# Substitutions in a minibinder against ribosomal protein uL29

The starting design is an 88-residue helical minibinder that lies against its target mainly through its first and third helices. The target is the large ribosomal subunit protein uL29, from the Terrabacteria group. All structures and outcomes here come from computation, and nothing has been measured in an assay.

Target sequence: MNAREIREKSNEEILDEIEDLKEALFKLRLQKSSGQLENENVIKQTRHDIARCNTVLRERQLANEQVAEKGSSDA

Starting binder sequence: DEYDEEEEDELYTKGFQIIHLASRAGDPELAVKRILEEGISPEGIEKFSDEFAKDYLEDYGDDSEESIEKLKKLIKLIVKRVKELQNQ

Predicted starting complex, target first:
């Protein structure tokens, strides 16, 4: 999942995605500790997706602060 | 693996945001400040710099070797600046 796809999502959808990714990461680590994980790169990719989501949220936080200063809540 | 996995997760997420601040947001000085404020390991950022550069640029469809090397150099400069301020 790339930043473009993430930017199409709402903040709530992104937060839900982060929670899903954290759950997936936990399950992958259980598989690793039990010796069932063949490809440890999946753990890295999952961490990458989480970081990507958080970066998009941060970009929106900055933009939202600028909009809030203009009183956009009235629009 | 006592604390490494969770520490690596946070390091990766924060490092990715640091790279974004320094590169596409165009504010490397804010990136330096963020590392200091959050207590992020500059050694950890440097250790993962190749992975950060590659993964970050893939998100923007620009993963040429030239772009990766430029971003790695930017990361090294940020780490150097952080270390300088830590020694003050």
């Amino acid at each position: 999942m790339n930043a473009r796809e993430i930017r199409e999502k709402s903040n709530e959808e992104i937060l839900d995605e982060i929670e899903d990714l954290k759950e997936a990461l936990f399950k992958l680590r259980l598989q690793k500790s039990s010796g069932q994980l063949e490809n440890e790169n999946v753990i890295k990719q999952t961490r990458h997706d989480i970081a990507r989501c958080n970066t998009v949220l941060r970009e929106r936080q900055l933009a939202n602060e600028q909009v809030a200063e203009k009183g956009s809540s009235d629009a | 693996d006592e604390y490494d996995e969770e520490e690596e997760d946070e390091l990766y997420t924060k490092g990715f945001q640091i790279i974004h601040l320094a590169s596409r947001a165009g504010d490397p000085e804010l990136a330096v400040k963020r590392i200091l404020e959050e207590g992020i390991s500059p050694e950890g950022i440097e250790k993962f710099s190749d992975e950060f550069a590659k993964d970050y640029l893939e998100d923007y469809g620009d993963d040429s070797e030239e772009s990766i090397e430029k971003l790695k150099k930017l990361i090294k400069l940020i780490v150097k600046r952080v270390k300088e301020l830590q020694n003050q």

On binder helix 1, E5, E8 and D9 form salt bridges with target R29 and R47. Binder Y12, T13, F16, H20 and L21 then follow the target helix from R47 to E59. On binder helix 3, E51 pairs with target K44, D55 rests against target H48, and D59 reaches target H48 and R52.

Each mutant is made from, and compared with, the incumbent: the best design up to that point.

## T13->E and E51->K

Bearing the T13->E and E51->K substitutions, the binder is predicted to bind less strongly. In the starting design, binder T13 touches target N54 and binder E51 pairs with target K44. The mutant has no reliable modelled pose, but a lysine facing a lysine could repel, and a glutamate may be poorly suited beside target I50 and A51.

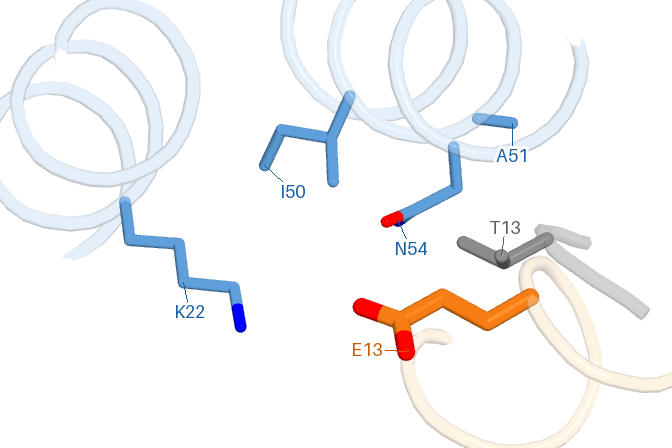
Binder T13->E near target I50, A51 and N54, with the old side chain gray, the new one orange and target residues blue. Dashes in these pictures mark polar contacts in a single prediction; the description keeps to bonds found in a majority of the models.

## D9->A and D59->A

The D9->A, D59->A mutant looks like a step backward in the prediction. Binder D9 bridges target R29 and R47, while binder D59 bridges target R52 and hydrogen-bonds to H48. Alanine can do neither job, which may be why the mutant cannot be placed with confidence.

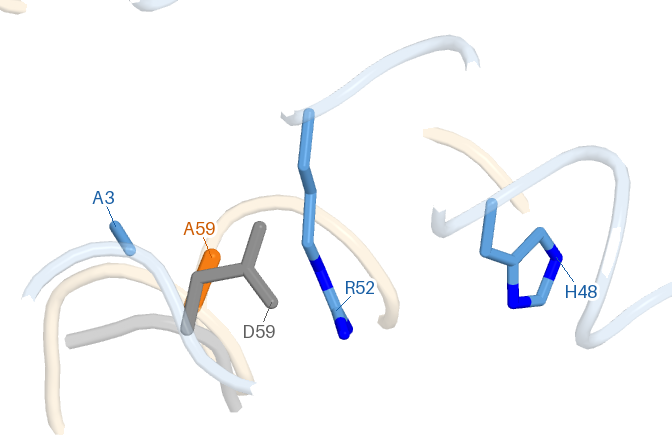
Binder D59->A with target A3, H48 and R52.

## Q17->H and R34->K

According to the prediction, Q17->H with R34->K makes the binder no better or worse at holding the target. Binder Q17 only grazes the target, whereas H17 leans on target R58 and hydrogen-bonds to it. Binder R34 sits near that same arginine, like charge to like, and K34 makes no lasting contact. These apparently helpful changes yield no net gain, and the starting design stays.

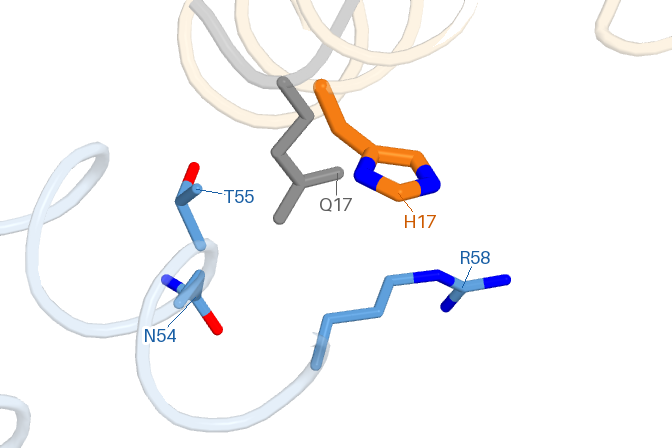
Binder Q17->H with target N54, T55 and R58.

## D1->S and Q17->A

With D1->S and Q17->A, the binder far outperforms the incumbent in the model, and both substitutions are carried forward. The contacts do not explain this. Binder position 1 stays clear of the target, and A17, like Q17, only brushes target N54, T55 and R58. Alanine favors helices and might let the surfaces settle closer, but its effect cannot be separated from that of S1.

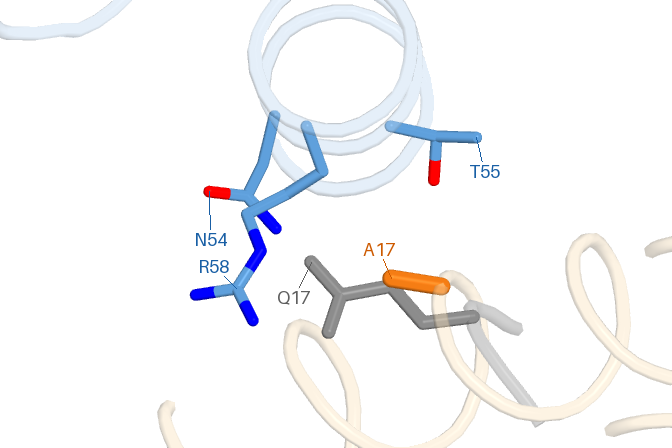
Binder Q17->A with target N54, T55 and R58.

## F16->T and E38->Q

With F16->T and E38->Q, predicted binding drops sharply. In the incumbent, the ring of binder F16 covers target H48, A51 and R52, and binder E38 forms a salt bridge with target R58. Threonine is too small to fill the ring's space and glutamine is uncharged. Either change could contribute to the lack of a dependable pose.

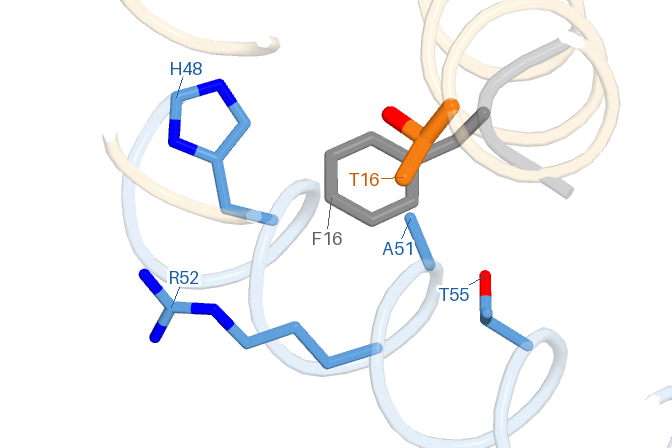
Binder F16->T with target H48, A51, R52 and T55.

## D9->E, H20->T and E58->D

Carrying D9->E, H20->T and E58->D, the binder is expected to bind less strongly. The longer binder E9 keeps the bridge to target R29 and touches L25, but lets go of R47. Binder T20 retains target T55 while giving up the histidine's hydrogen bond to target E59. Binder D58 gains a bridge to target R52, and binder A17 and L21 settle against target T55. The losses may outweigh these gains, though no single substitution can be blamed.

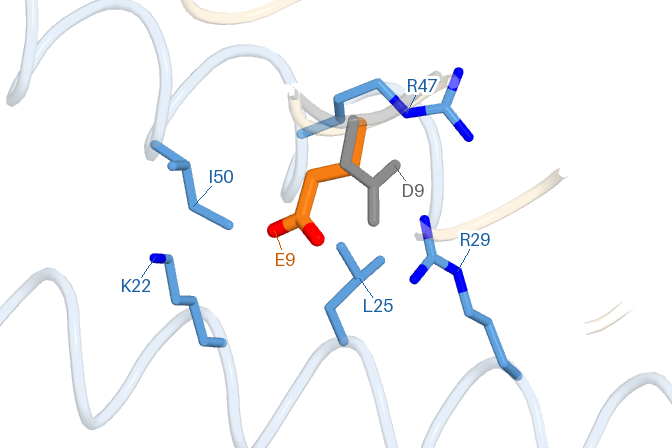
Binder D9->E with target L25, R29, R47 and I50.

## T13->Y, D55->N and D59->E

The T13->Y, D55->N, D59->E mutant looks like a long step backward in the model, and its pose is uncertain. Tyrosine may be too bulky where binder T13 meets target N54. Binder N55 removes a charge beside target H48, and binder E59 lengthens the acid that reaches target H48 and R52. Their separate effects are unknown.

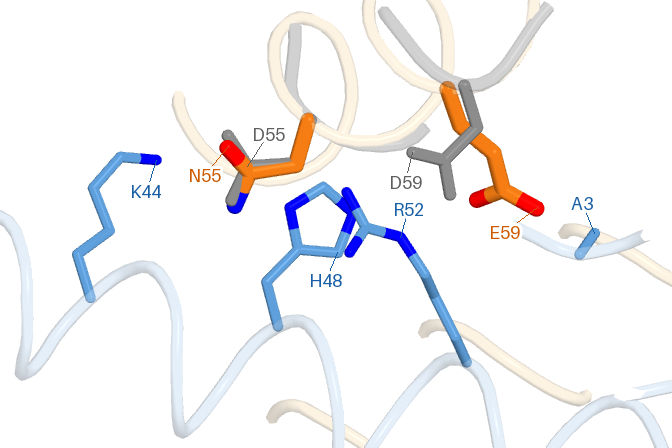
Binder D59->E and D55->N, with the mutant laid onto the earlier design's pose, near target K44, H48 and R52.

## Y12->H and Y60->D

By the prediction, Y12->H with Y60->D makes the binder much worse at holding the target. Binder Y12 lies across target R47, H48 and A51, while binder Y60 only skims target R7. No trustworthy pose emerges. The first site is the likelier cause, since histidine offers a smaller, more polar ring to a central patch.

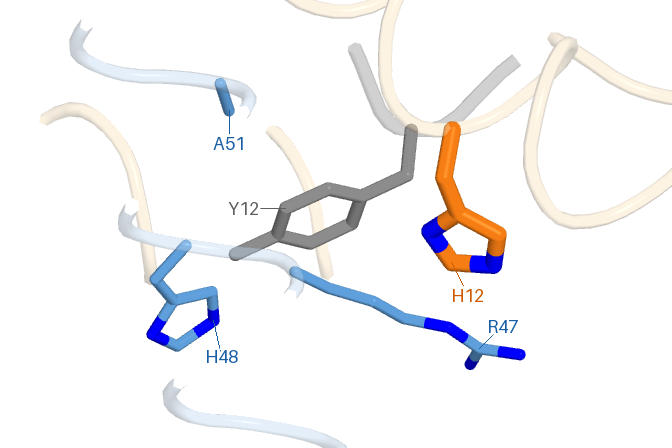
Binder Y12->H with target R47, H48 and A51.

## E5->Q, E38->D and E51->R

With E5->Q, E38->D and E51->R, the binder falls far short of the incumbent in the model. Glutamine cannot keep the salt bridge from binder E5 to target R29, and aspartate shortens the reach of binder E38 toward target R58. Binder R51 puts a positive charge where glutamate grazes target R47. Poorer charge matching is a plausible cause, but there is no firm pose to confirm it.

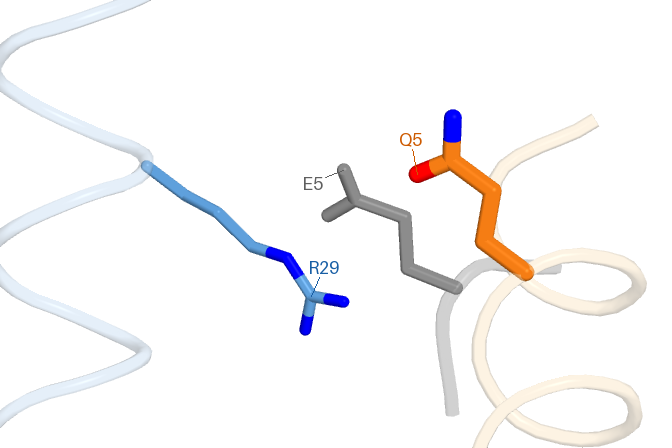
Binder E5->Q, with the mutant laid onto the earlier design's pose, beside target R29.

## T13->I and H20->T

With T13->I and H20->T, predicted binding rises sharply, and this mutant becomes the incumbent. Binder T13 touches only target N54, but I13 also covers target I50 and A51, a nonpolar patch that suits isoleucine. Binder T20 again keeps target T55 and releases target E59, while binder A17 and L21 close onto target T55. H20->T also appears in an earlier, weaker mutant, so I13 is the likelier source of the gain, although it is never tested alone.

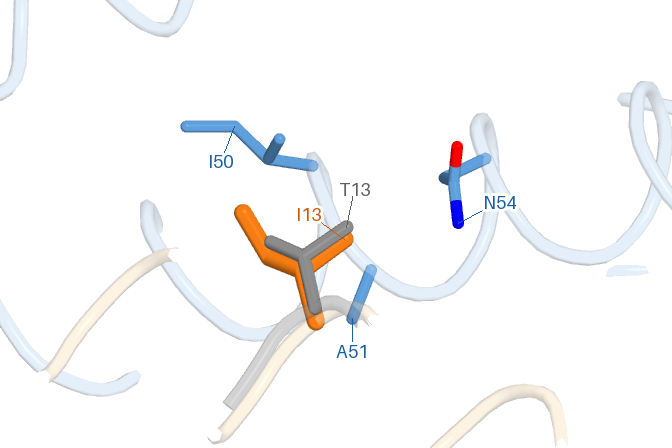
Binder T13->I with target I50, A51 and N54.

## Y12->F, E38->D and D55->V

Bearing Y12->F, E38->D and D55->V, the binder is predicted to bind more strongly, and all three are kept. Binder F12 covers target R47, H48 and A51 as tyrosine does, and binder V55 takes over from aspartate against target H48. Shedding polar groups may make this patch cheaper to bury. Binder D38 loses the bridge to target R58, so that bridge appears dispensable. Elsewhere, binder E8 pairs with target R47, binder L21 meets target R58, and binder E51 hydrogen-bonds to target H48.

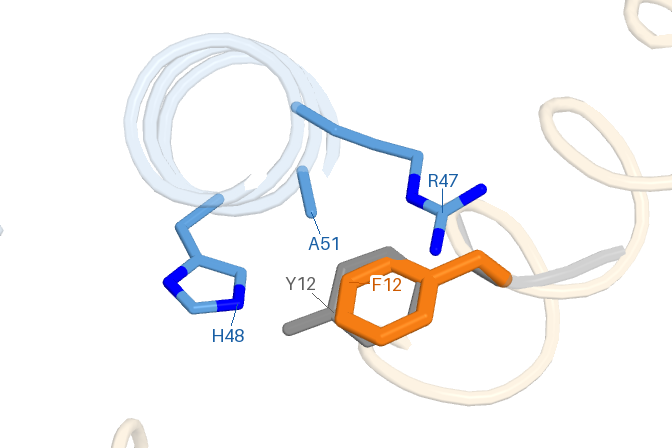
Binder Y12->F with target R47, H48 and A51.

## R24->A and D59->N

The R24->A, D59->N mutant looks like a major setback in the prediction. Binder R24 forms a salt bridge with target E59, despite lying near target R7, and binder D59 forms one with target R52. Neither replacement is charged, which may explain why the model finds no convincing pose.

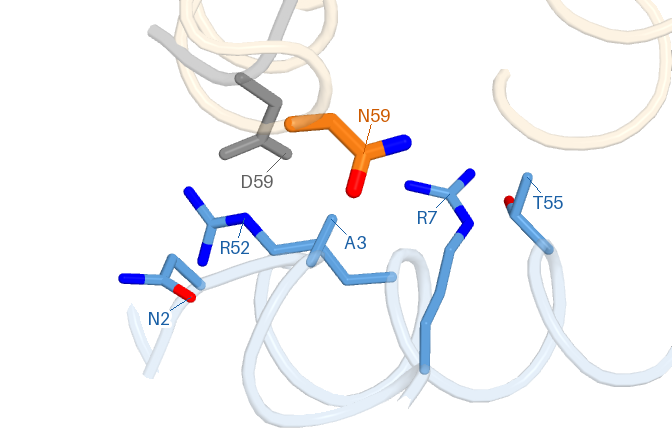
Binder D59->N with target A3, R7, R52 and T55.

## S41->D and Y60->R

According to the prediction, S41->D with Y60->R leaves the binder's hold about the same, and the incumbent stays. Binder position 41 is in a loop with no stable target contact either way. Binder Y60 rests on target R7 and hydrogen-bonds to it, whereas R60 makes no persistent contact. That interaction therefore seems to contribute little.

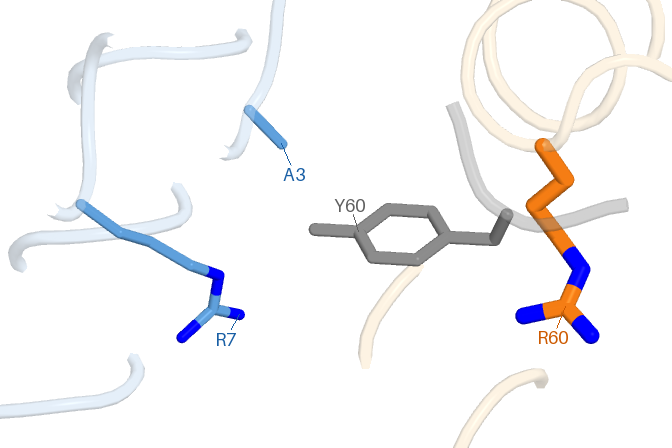
Binder Y60->R with target A3 and R7.

## D9->H, R24->M and E58->T

With D9->H, R24->M and E58->T, the binder underperforms the incumbent in the model. Binder H9 only brushes target R29 and R47, which aspartate bridges. Binder M24 gives up the bridge to target E59, and binder T58 the bridge to target R52. Binder E8 also loses target R47. Thinner charge pairing across the interface probably accounts for the decline.

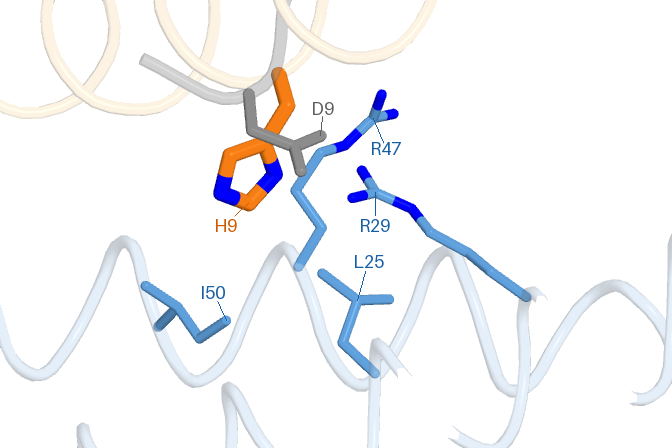
Binder D9->H with target L25, R29, R47 and I50.

## R24->H and D59->E

With R24->H and D59->E, predicted binding falls steeply. Binder H24 only grazes target E59, losing the arginine's salt bridge. Binder E59 keeps its bridge to target R52, touches target N2 and hydrogen-bonds to the backbone of target A3. Meanwhile, binder E8 loses target R47 and binder L21 leaves target T55. The lost bridges may be responsible, or the longer acid may shift the binder despite its added contacts.

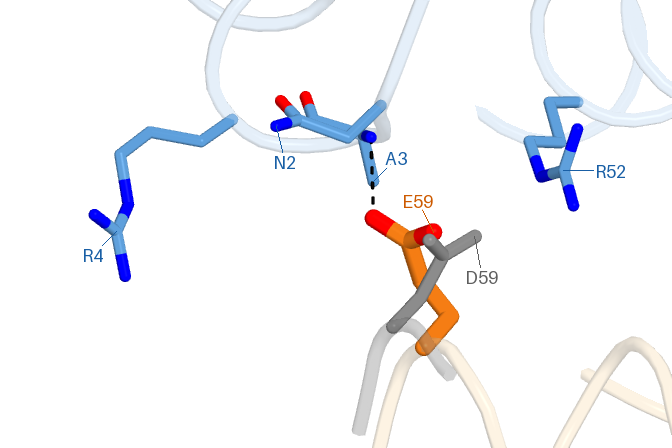
Binder D59->E with target N2, A3 and R52.

## E8->I, E51->K and Y60->T

Carrying E8->I, E51->K and Y60->T, the binder is expected to bind far less strongly, and its placement is unresolved. The substitutions remove the groups through which binder E8 pairs with target R47, binder E51 bonds to target H48, and binder Y60 holds target R7. Since Y60->R is tolerated, the two acids are the likelier losses, especially with a lysine now near target K44 and R47.

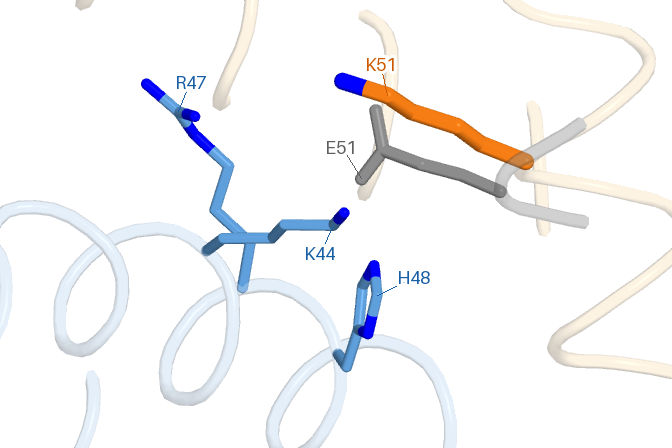
Binder E51->K with target K44, R47 and H48.

## F12->A and A17->Q

The F12->A, A17->Q mutant looks like a large step backward in the model. Binder A12 still touches target R47 but no longer reaches H48 or A51, probably leaving a gap where the ring sits. Binder Q17 contacts target N54 in place of T55. Binder I13 comes away from target N54, and binder E5 loses its bridge to target R29. Both the missing ring and the restored glutamine could disturb the fit of helix 1.

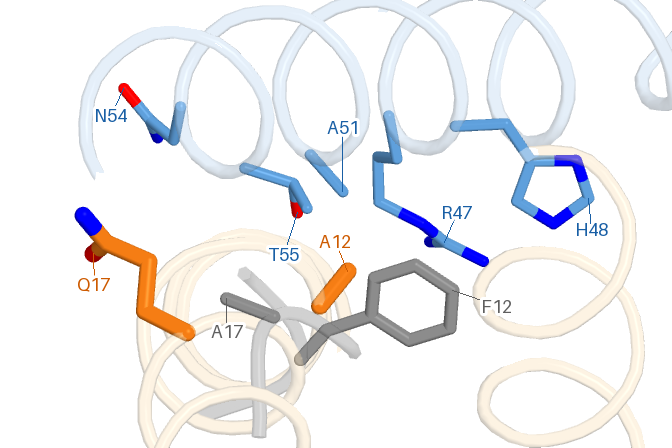
Binder F12->A and A17->Q with target R47, H48, A51, N54 and T55.

## The final design

The best design overall is the Y12->F, E38->D, D55->V mutant, which also inherits D1->S, T13->I, Q17->A and H20->T. It is predicted to bind far better than the starting design, and its interface is modelled with confidence.

Final binder sequence: SEYDEEEEDELFIKGFAIITLASRAGDPELAVKRILEDGISPEGIEKFSDEFAKVYLEDYGDDSEESIEKLKKLIKLIVKRVKELQNQ

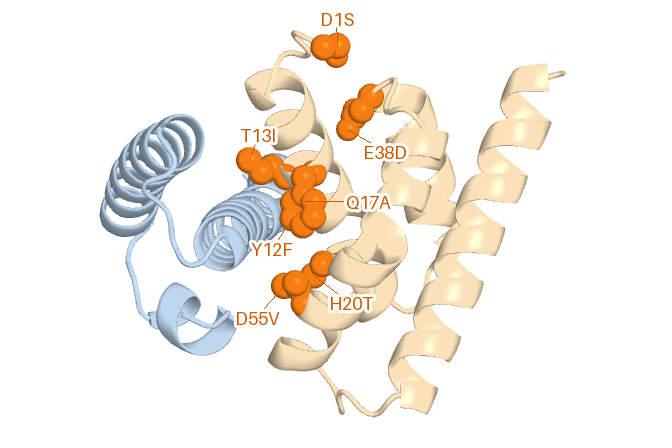
The whole final complex, with the target pale blue, the binder pale orange and side chains that differ from the start as orange spheres.

## What the target wants from a binder

The predictions favor a nonpolar center ringed by charge pairs. Every mutant combines substitutions, so preferences at single positions are inferences.

In the center, the favored binder has phenylalanines at 12 and 16 around target A51, isoleucine at 13 against target I50, and valine at 55 against target H48. Compact A17 and T20 on the binder, together with L21, lie against target T55.

Around the edge, the predictions favor acids at binder 5, 8 and 9 for target R29 and R47, and at binder 58 and 59 for target R52. Aspartate fares best at binder 9 and 59, where even glutamate appears only in weaker mutants. Binder E51 suits target H48, and binder R24 supplies the opposite charge for target E59. The contacts of binder 38 and 60 appear optional.

The changes to avoid, by these predictions, are shrinking the rings at binder 12 or 16, putting glutamate or tyrosine at 13, making 51 positive, and removing the charges at 9, 24 or 59.